Substitutions in an antibody Fv against an HPr domain-containing protein

The target was an HPr domain-containing protein from unclassified Candidatus Omnitrophota: MVTIKKKLVVRNKQGLHARPAALFVQIANKFDSEVTVVKDDLEVNGKSIMGILTLAAEKDSSITIIATGKDAHQALLELEKIVTVEETEQKHKAQDASLKARTEAHRGGQAPHSGGQVKHTSEGKAKRCSS

The starting binder was an antibody Fv: VH: QVQLQQSGPRLVRPSQTLSLTCAISGDSITNVNYAWSWIRQSPSRGLEWLGRTNANPYGFNYYAVSVKSRITVNPDTSRNQFTLQLNSVTPEDTALYYCARADKKLGIPIVFAYWGQGTLVTVSS VL: QSALTQPASVSGSPGQSITISCTGTSSDEGDLEHVSWYQQHPDKAPKVLLYDVSKRASGVSSRFSGSKSGNTASLTISGLQAEDQADYHCSSSLNYPIRVFGGGTKLTVL

The two are predicted to dock like this:
Amino acid sequence: MVTIKKKLVVRNKQGLHARPAALFVQIANKFDSEVTVVKDDLEVNGKSIMGILTLAAEKDSSITIIATGKDAHQALLELEKIVTVEETEQKHKAQDASLKARTEAHRGGQAPHSGGQVKHTSEGKAKRCSS
Amino acid sequence: QVQLQQSGPRLVRPSQTLSLTCAISGDSITNVNYAWSWIRQSPSRGLEWLGRTNANPYGFNYYAVSVKSRITVNPDTSRNQFTLQLNSVTPEDTALYYCARADKKLGIPIVFAYWGQGTLVTVSS
Amino acid sequence: QSALTQPASVSGSPGQSITISCTGTSSDEGDLEHVSWYQQHPDKAPKVLLYDVSKRASGVSSRFSGSKSGNTASLTISGLQAEDQADYHCSSSLNYPIRVFGGGTKLTVL
């Protein structure tokens, strides 16, 4: 069980609003890892569209992405692209990465990678508690 | 000034549910700078963090592995309080229970700044 | 048992300095993070002394200081006084979102 944490600056012109927020949530839901996004002490579920929109993360804002799970490295890599790449370049790279991720997830033969309602699932290693 | 006031029963029978309440005054449960935690203390285990809530419907609650299958921490924003429910208790759950405010740095709770008065709960027939 | 190891007891005479250690038990989690220290007198709730390794909580005497080196954090009490007789607990972050406590240290002032 792995926890990866990375602070990022939002480079997308739209910030994490509308389409970038929807894409972020869609990609996050493809991974089994729990995804938490933090801005200005507000901690939200990264698999929740309402959570991401509540952050109000504009361009040039700082956010921290925390992923916990066996696929946490892959999850963080994919989500970083949505946050840090400029809109035009981000579309091309996100499409390529999204296609690759779907192909790998499809090999597993299970659908739950996109089930985004899990708010408090903590698996394996000591249940994560932020004190 | 911030105060955490605990209430709840002091004797619980095995297999029943332990329920405790922590009422907050001098601060709001919805303040994003804080998380609201339960901690217990026994001679054999010392201090043991049990779980927390941020009172954020779009976030997570988190629980210690040792109790995860049996615990729920629920915020009640209308009453400015939060509860502990621990199901299926055994005598091993006999302990002094505290609620605490955890203060955050960059979204991560790093210190238990304020504590309730403590509630000694005995689990016995 | 406890993810953090503290000595079970320490003692000192008034005016002396004492140090209480807090050591992580796993090399994979070797660096303690956001270490905090709590003082607990008999029949009372713990009270925060230090947070974020070395920062004193409001109203805490400068006689209390903290440091960290690698996998070990230390609480130092200088100018020991009778009222310092208490239990002392350390706490640290582990993998998000976990916080843990040490086993506690009973300080006796001789």

Numbering runs sequentially along each chain rather than by an antibody scheme. Binder residues are marked heavy or light, and all others belong to the target. Every structure and outcome here came from computation, and none was measured at the bench.

The site centered on an acidic stretch of the target, from loop residue Asp41 into the strand carrying Glu43 and Asn45. In the starting model, Glu43 formed a salt bridge with heavy Arg52 and hydrogen bonds with heavy Asn54 and light Tyr96, while heavy Asn56 bonded to its backbone. Heavy Lys104 and Gly107 hydrogen-bonded to Asp41. Heavy Tyr58 paired backbone to backbone with Asn45 and rested against helical Met50 and Gly51.

Trial 1. With valine in place of light Glu29, the binder was predicted to bind much like its parent, the starting design. This CDR-L1 glutamate had formed a salt bridge with Lys125, whereas valine found no steady partner. The pose shifted, adding a salt bridge from heavy Lys104 to Glu43 and packing between light Tyr96 and Thr36. Either these offset the loss or the old bridge mattered little. The substitution was not kept.

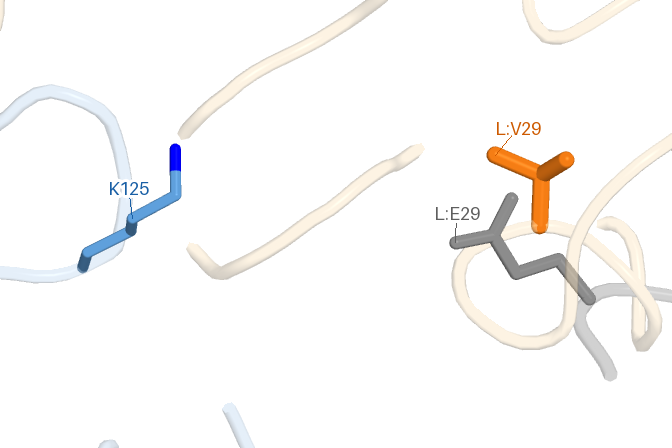
Valine (orange) in place of light Glu29 (gray), with target Lys125 in blue. In every panel, a dashed line is a polar contact in that particular model; the text follows the consensus of the predictions, so the two can differ.

Trial 2. Next to the parent, the variant with leucine in place of heavy Ile110 was predicted to bind worse. This CDR-H3 isoleucine had no steady target contact, and the variant could not be placed reliably, so contacts do not explain the loss. Isoleucine stayed, its branching perhaps helping to shape the loop.

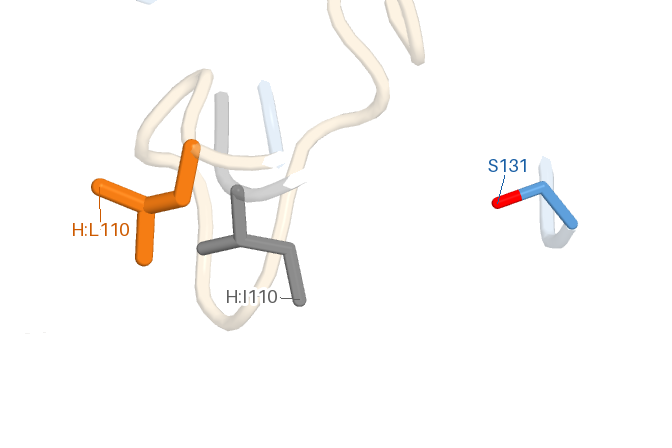
Leucine in place of heavy Ile110, with target Ser131.

Trial 3. Arginine in place of heavy Gly107 had an unfavorable effect on modelled binding. The backbone of this CDR-H3 glycine had hydrogen-bonded to Asp41, and the variant's pose was uncertain. A positive charge might seem to suit an acidic site, but arginine may have been too bulky or unable to adopt glycine's backbone angles. Glycine was retained.

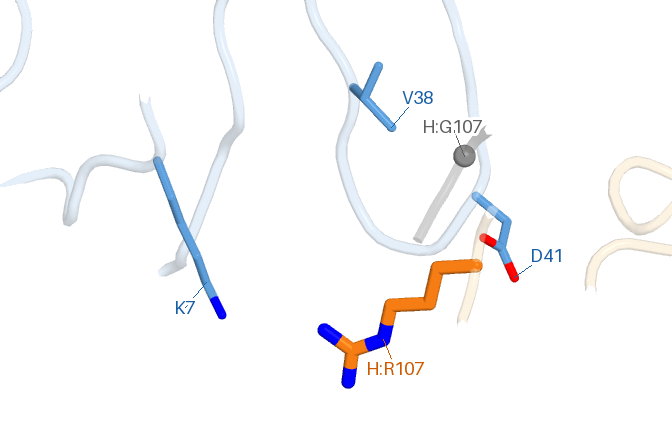
Arginine in place of heavy Gly107, laid onto the parent's pose, with target Lys7, Val38 and Asp41.

Trial 4. My read on histidine in place of heavy Pro109 was a predicted loss in affinity. The proline, also in CDR-H3, made no steady target contact, and histidine left no dependable pose. Proline restricts the backbone, so it may have held its neighbors in position. The parent was unchanged.

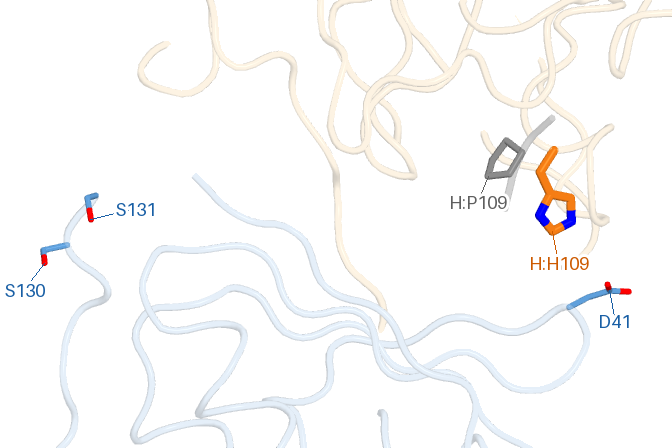
Histidine in place of heavy Pro109, with target Asp41, Ser130 and Ser131.

Trial 5. Aspartate in place of heavy Leu106 amounted to an upgrade in predicted binding. Both residues only grazed Val38 and Asp41 from CDR-H3, but the pose shifted, and heavy Lys104 gained packing against Asp41 and a salt bridge with Glu43. The benefit therefore looked indirect, although that bridge had also appeared in trial 1 without a net gain. This variant became the parent.

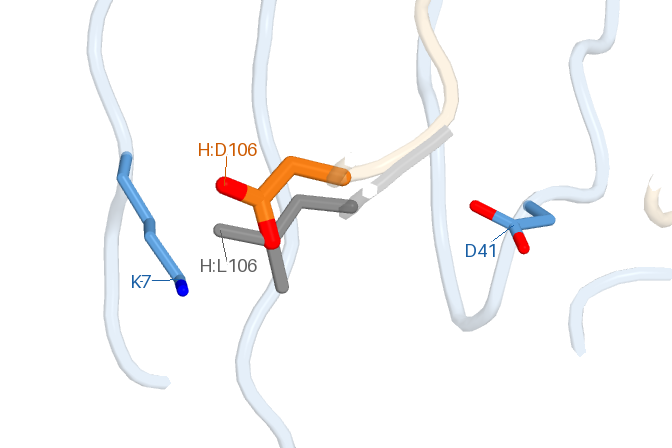
Aspartate in place of heavy Leu106, with target Lys7 and Asp41.

Trial 6. Glutamate in place of light Tyr96 was a large computed regression from the parent. The CDR-L3 tyrosine had hydrogen-bonded to Glu43 and packed against Ile66 and Arg128, while the variant had no reliable pose. Losing the ring and bringing a negative charge toward Glu43 probably both hurt. Tyrosine stayed.

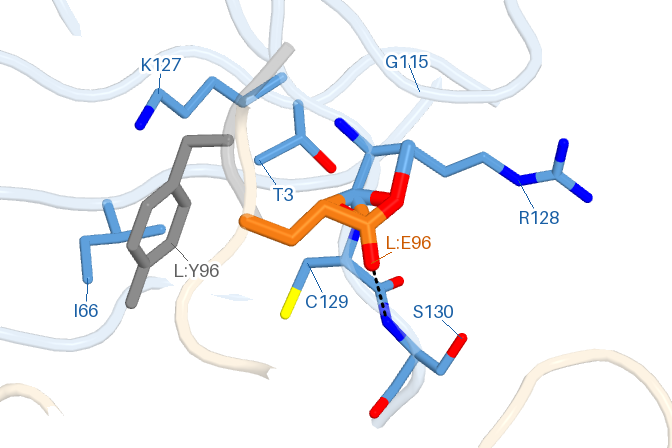
Glutamate in place of light Tyr96, with target residues including Ile66 and Arg128.

Trial 7. With leucine in place of heavy Ile108, the binder ended up far weaker in the prediction. The CDR-H3 isoleucine had only brushed Ile66, yet its isomer left the complex poorly defined and was dropped. So light a contact does not explain so large a loss, though evidently similar size and hydrophobicity were not enough.

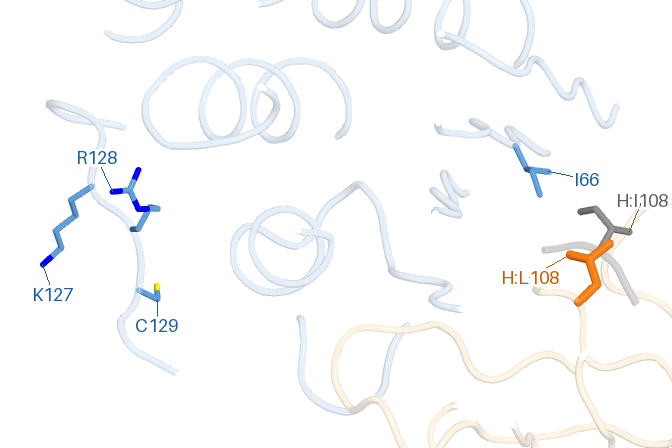
Leucine in place of heavy Ile108, with target Ile66, Lys127, Arg128 and Cys129.

Trial 8. Compared with the parent, the variant with tryptophan in place of heavy Ile108 was expected to bind far worse. A larger side chain might have built on the slight contact with Ile66, but no trustworthy pose emerged. Together with the leucine result, this suggested a position sensitive to shape. Isoleucine was again retained.

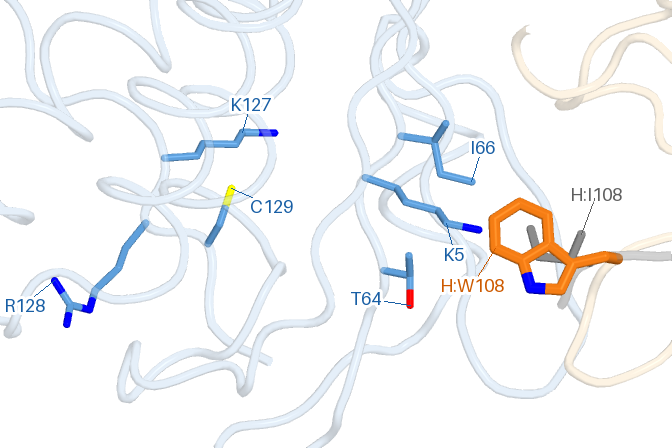
Tryptophan in place of heavy Ile108, with target residues including Lys5, Thr64 and Ile66.

Trial 9. Serine in place of light Asp31 was neutral for predicted binding. Neither residue made a lasting target contact from this CDR-L1 position, although the pose shifted. The charge there seemed to matter little, and the parent stood.

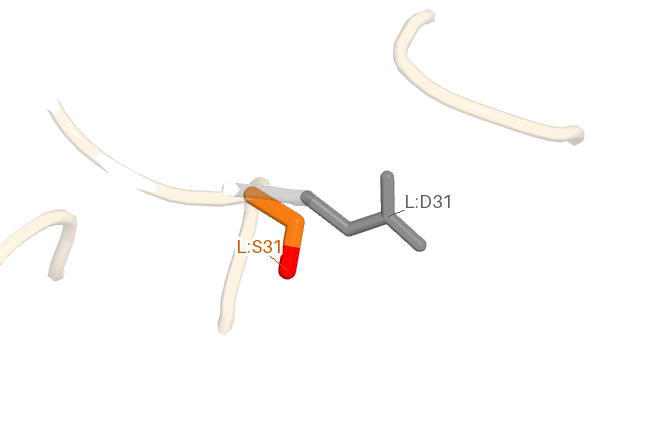
Serine in place of light Asp31, with the parent laid onto the new pose and no target residue close enough to draw.

Trial 10. Histidine in place of heavy Pro109, now alongside heavy Asp106, read as a large loss in predicted affinity. In this parent the proline lightly touched Glu43, and once more the variant could not be placed with confidence. Losses in both backgrounds supported a structural role for proline, which was kept.

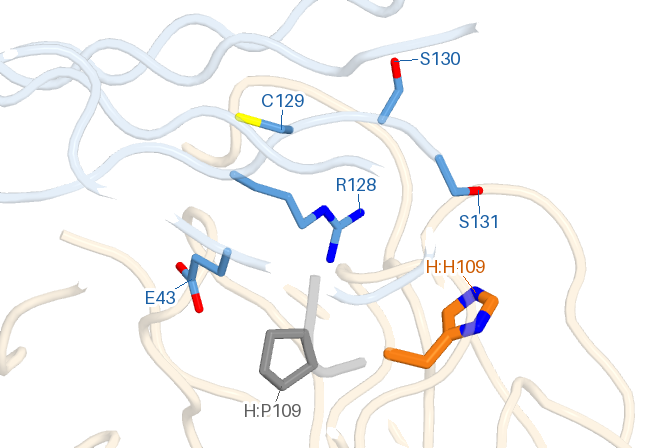
Histidine in place of heavy Pro109, with target Glu43 and Arg128 through Ser131.

Trial 11. Asparagine in place of heavy Lys104 was a steep downgrade to modelled binding. This CDR-H3 lysine had packed against Asp41, hydrogen-bonded to its backbone and formed a salt bridge with Glu43. Asparagine, shorter and uncharged, presumably could not serve both acidic residues. The variant had no convincing pose and was set aside.

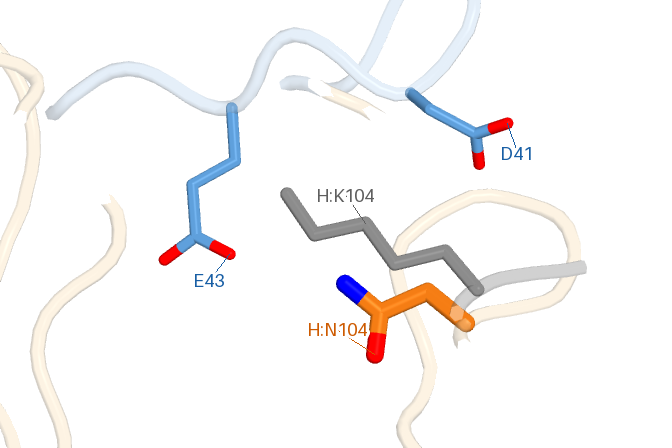
Asparagine in place of heavy Lys104, with target Asp41 and Glu43.

Trial 12. Aspartate in place of light Glu33 brought no real change from the parent in computed binding. The CDR-L1 glutamate had just reached Cys129, and the shorter aspartate had no steady contact. The pose shifted and heavy Ile108 settled against Ile66, without a net benefit. The substitution was not carried forward.

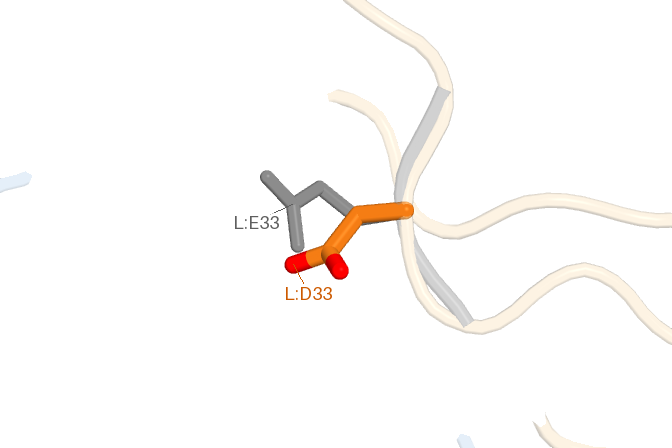
Aspartate in place of light Glu33, with the parent laid onto the new pose and no target residue near enough to show.

Trial 13. With histidine in place of heavy Asn33, the binder was predicted to be far stronger. The CDR-H1 asparagine had only skimmed Asp41, whereas histidine both hydrogen-bonded to it and packed against it. In the shifted pose, heavy Val32 also met Leu42. The imidazole ring likely helped by offering a hydrogen-bond donor with more reach and surface. This variant became the parent.

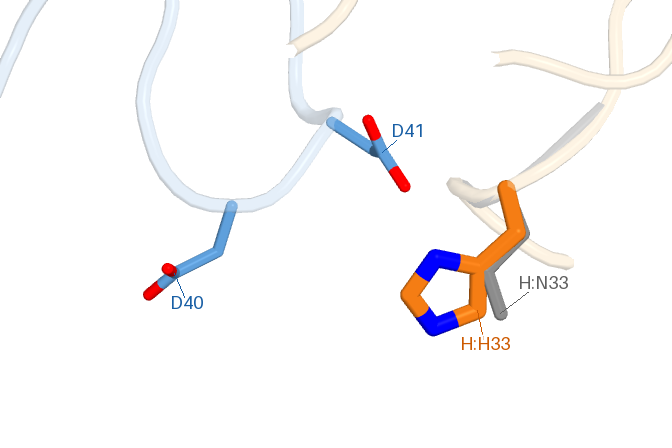
Histidine in place of heavy Asn33, with the parent laid onto the new pose beside target Asp40 and Asp41.

Trial 14. Next to that parent, the variant with glutamate in place of heavy Ile108 was predicted to bind better. Isoleucine had made glancing contact with Lys5 and Ile66, while glutamate formed a salt bridge with Lys5. The pose shifted, adding a hydrogen bond from heavy Tyr62 to Glu34 and packing of light Tyr96 against Glu43. Charge pairing plausibly supplied what leucine and tryptophan could not, though those were tested before heavy His33 was present. Glutamate was carried forward.

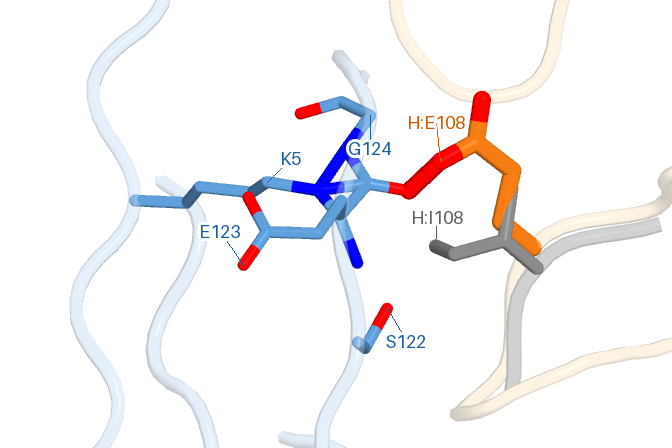
Glutamate in place of heavy Ile108, with the parent laid onto the new pose beside target Lys5, Ser122, Glu123 and Gly124.

Trial 15. My read on glycine in place of heavy Phe60 was a large predicted loss in affinity. The CDR-H2 ring had lain against Glu34 and Asn45, and glycine kept neither contact. As the pose moved, heavy Tyr62 lost its hydrogen bond to Glu34 and light Tyr96 its packing against Glu43. The ring probably braced the wider interface, and it was retained.

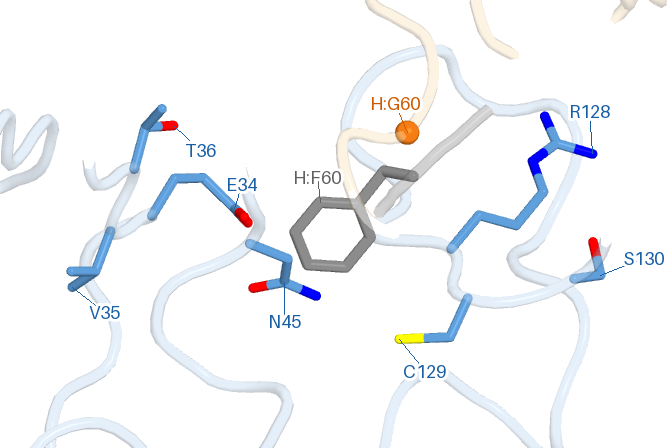
Glycine in place of heavy Phe60, with target residues including Glu34, Val35, Thr36 and Asn45.

The best design came from trial 14, carried heavy His33, Asp106 and Glu108, and was predicted to bind far better than the start, with a confidently modelled interface: VH: QVQLQQSGPRLVRPSQTLSLTCAISGDSITNVHYAWSWIRQSPSRGLEWLGRTNANPYGFNYYAVSVKSRITVNPDTSRNQFTLQLNSVTPEDTALYYCARADKKDGEPIVFAYWGQGTLVTVSS VL: QSALTQPASVSGSPGQSITISCTGTSSDEGDLEHVSWYQQHPDKAPKVLLYDVSKRASGVSSRFSGSKSGNTASLTISGLQAEDQADYHCSSSLNYPIRVFGGGTKLTVL

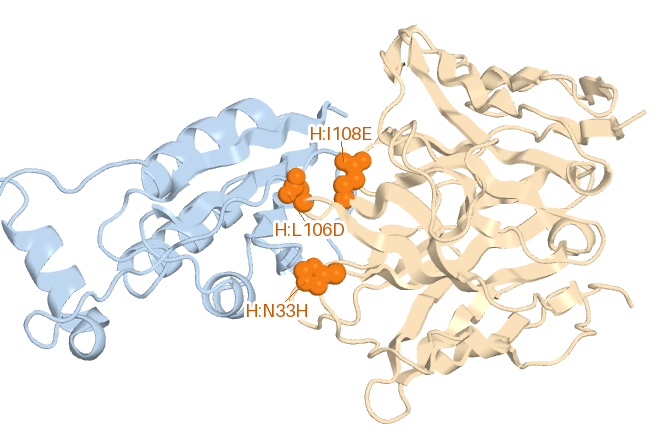
The final complex, with the target pale blue, the binder pale orange and the side chains that differ from the start as orange spheres.

Against this target, the predictions favored hydrogen-bond donors and well-placed positive charges around Asp41 and Glu43. Heavy His33 engaged Asp41, heavy Arg52, heavy Asn54 and light Tyr96 engaged Glu43, and the long side chain of heavy Lys104 spanned both. Aromatic rings at heavy 58, 60 and 62 and light 96 supplied packing, and both that were replaced proved costly to lose. Acidic residues were favored at heavy 108, opposite Lys5, and at heavy 106, apparently indirectly.

The predictions disfavored replacing heavy Gly107, Pro109 or Ile110 with the residues tried, as well as asparagine at heavy 104, leucine or tryptophan at heavy 108 and glutamate at light 96. Even CDR-H3 positions with little target contact called for care, whereas the substitutions at light 29, 31 and 33 made little predicted difference.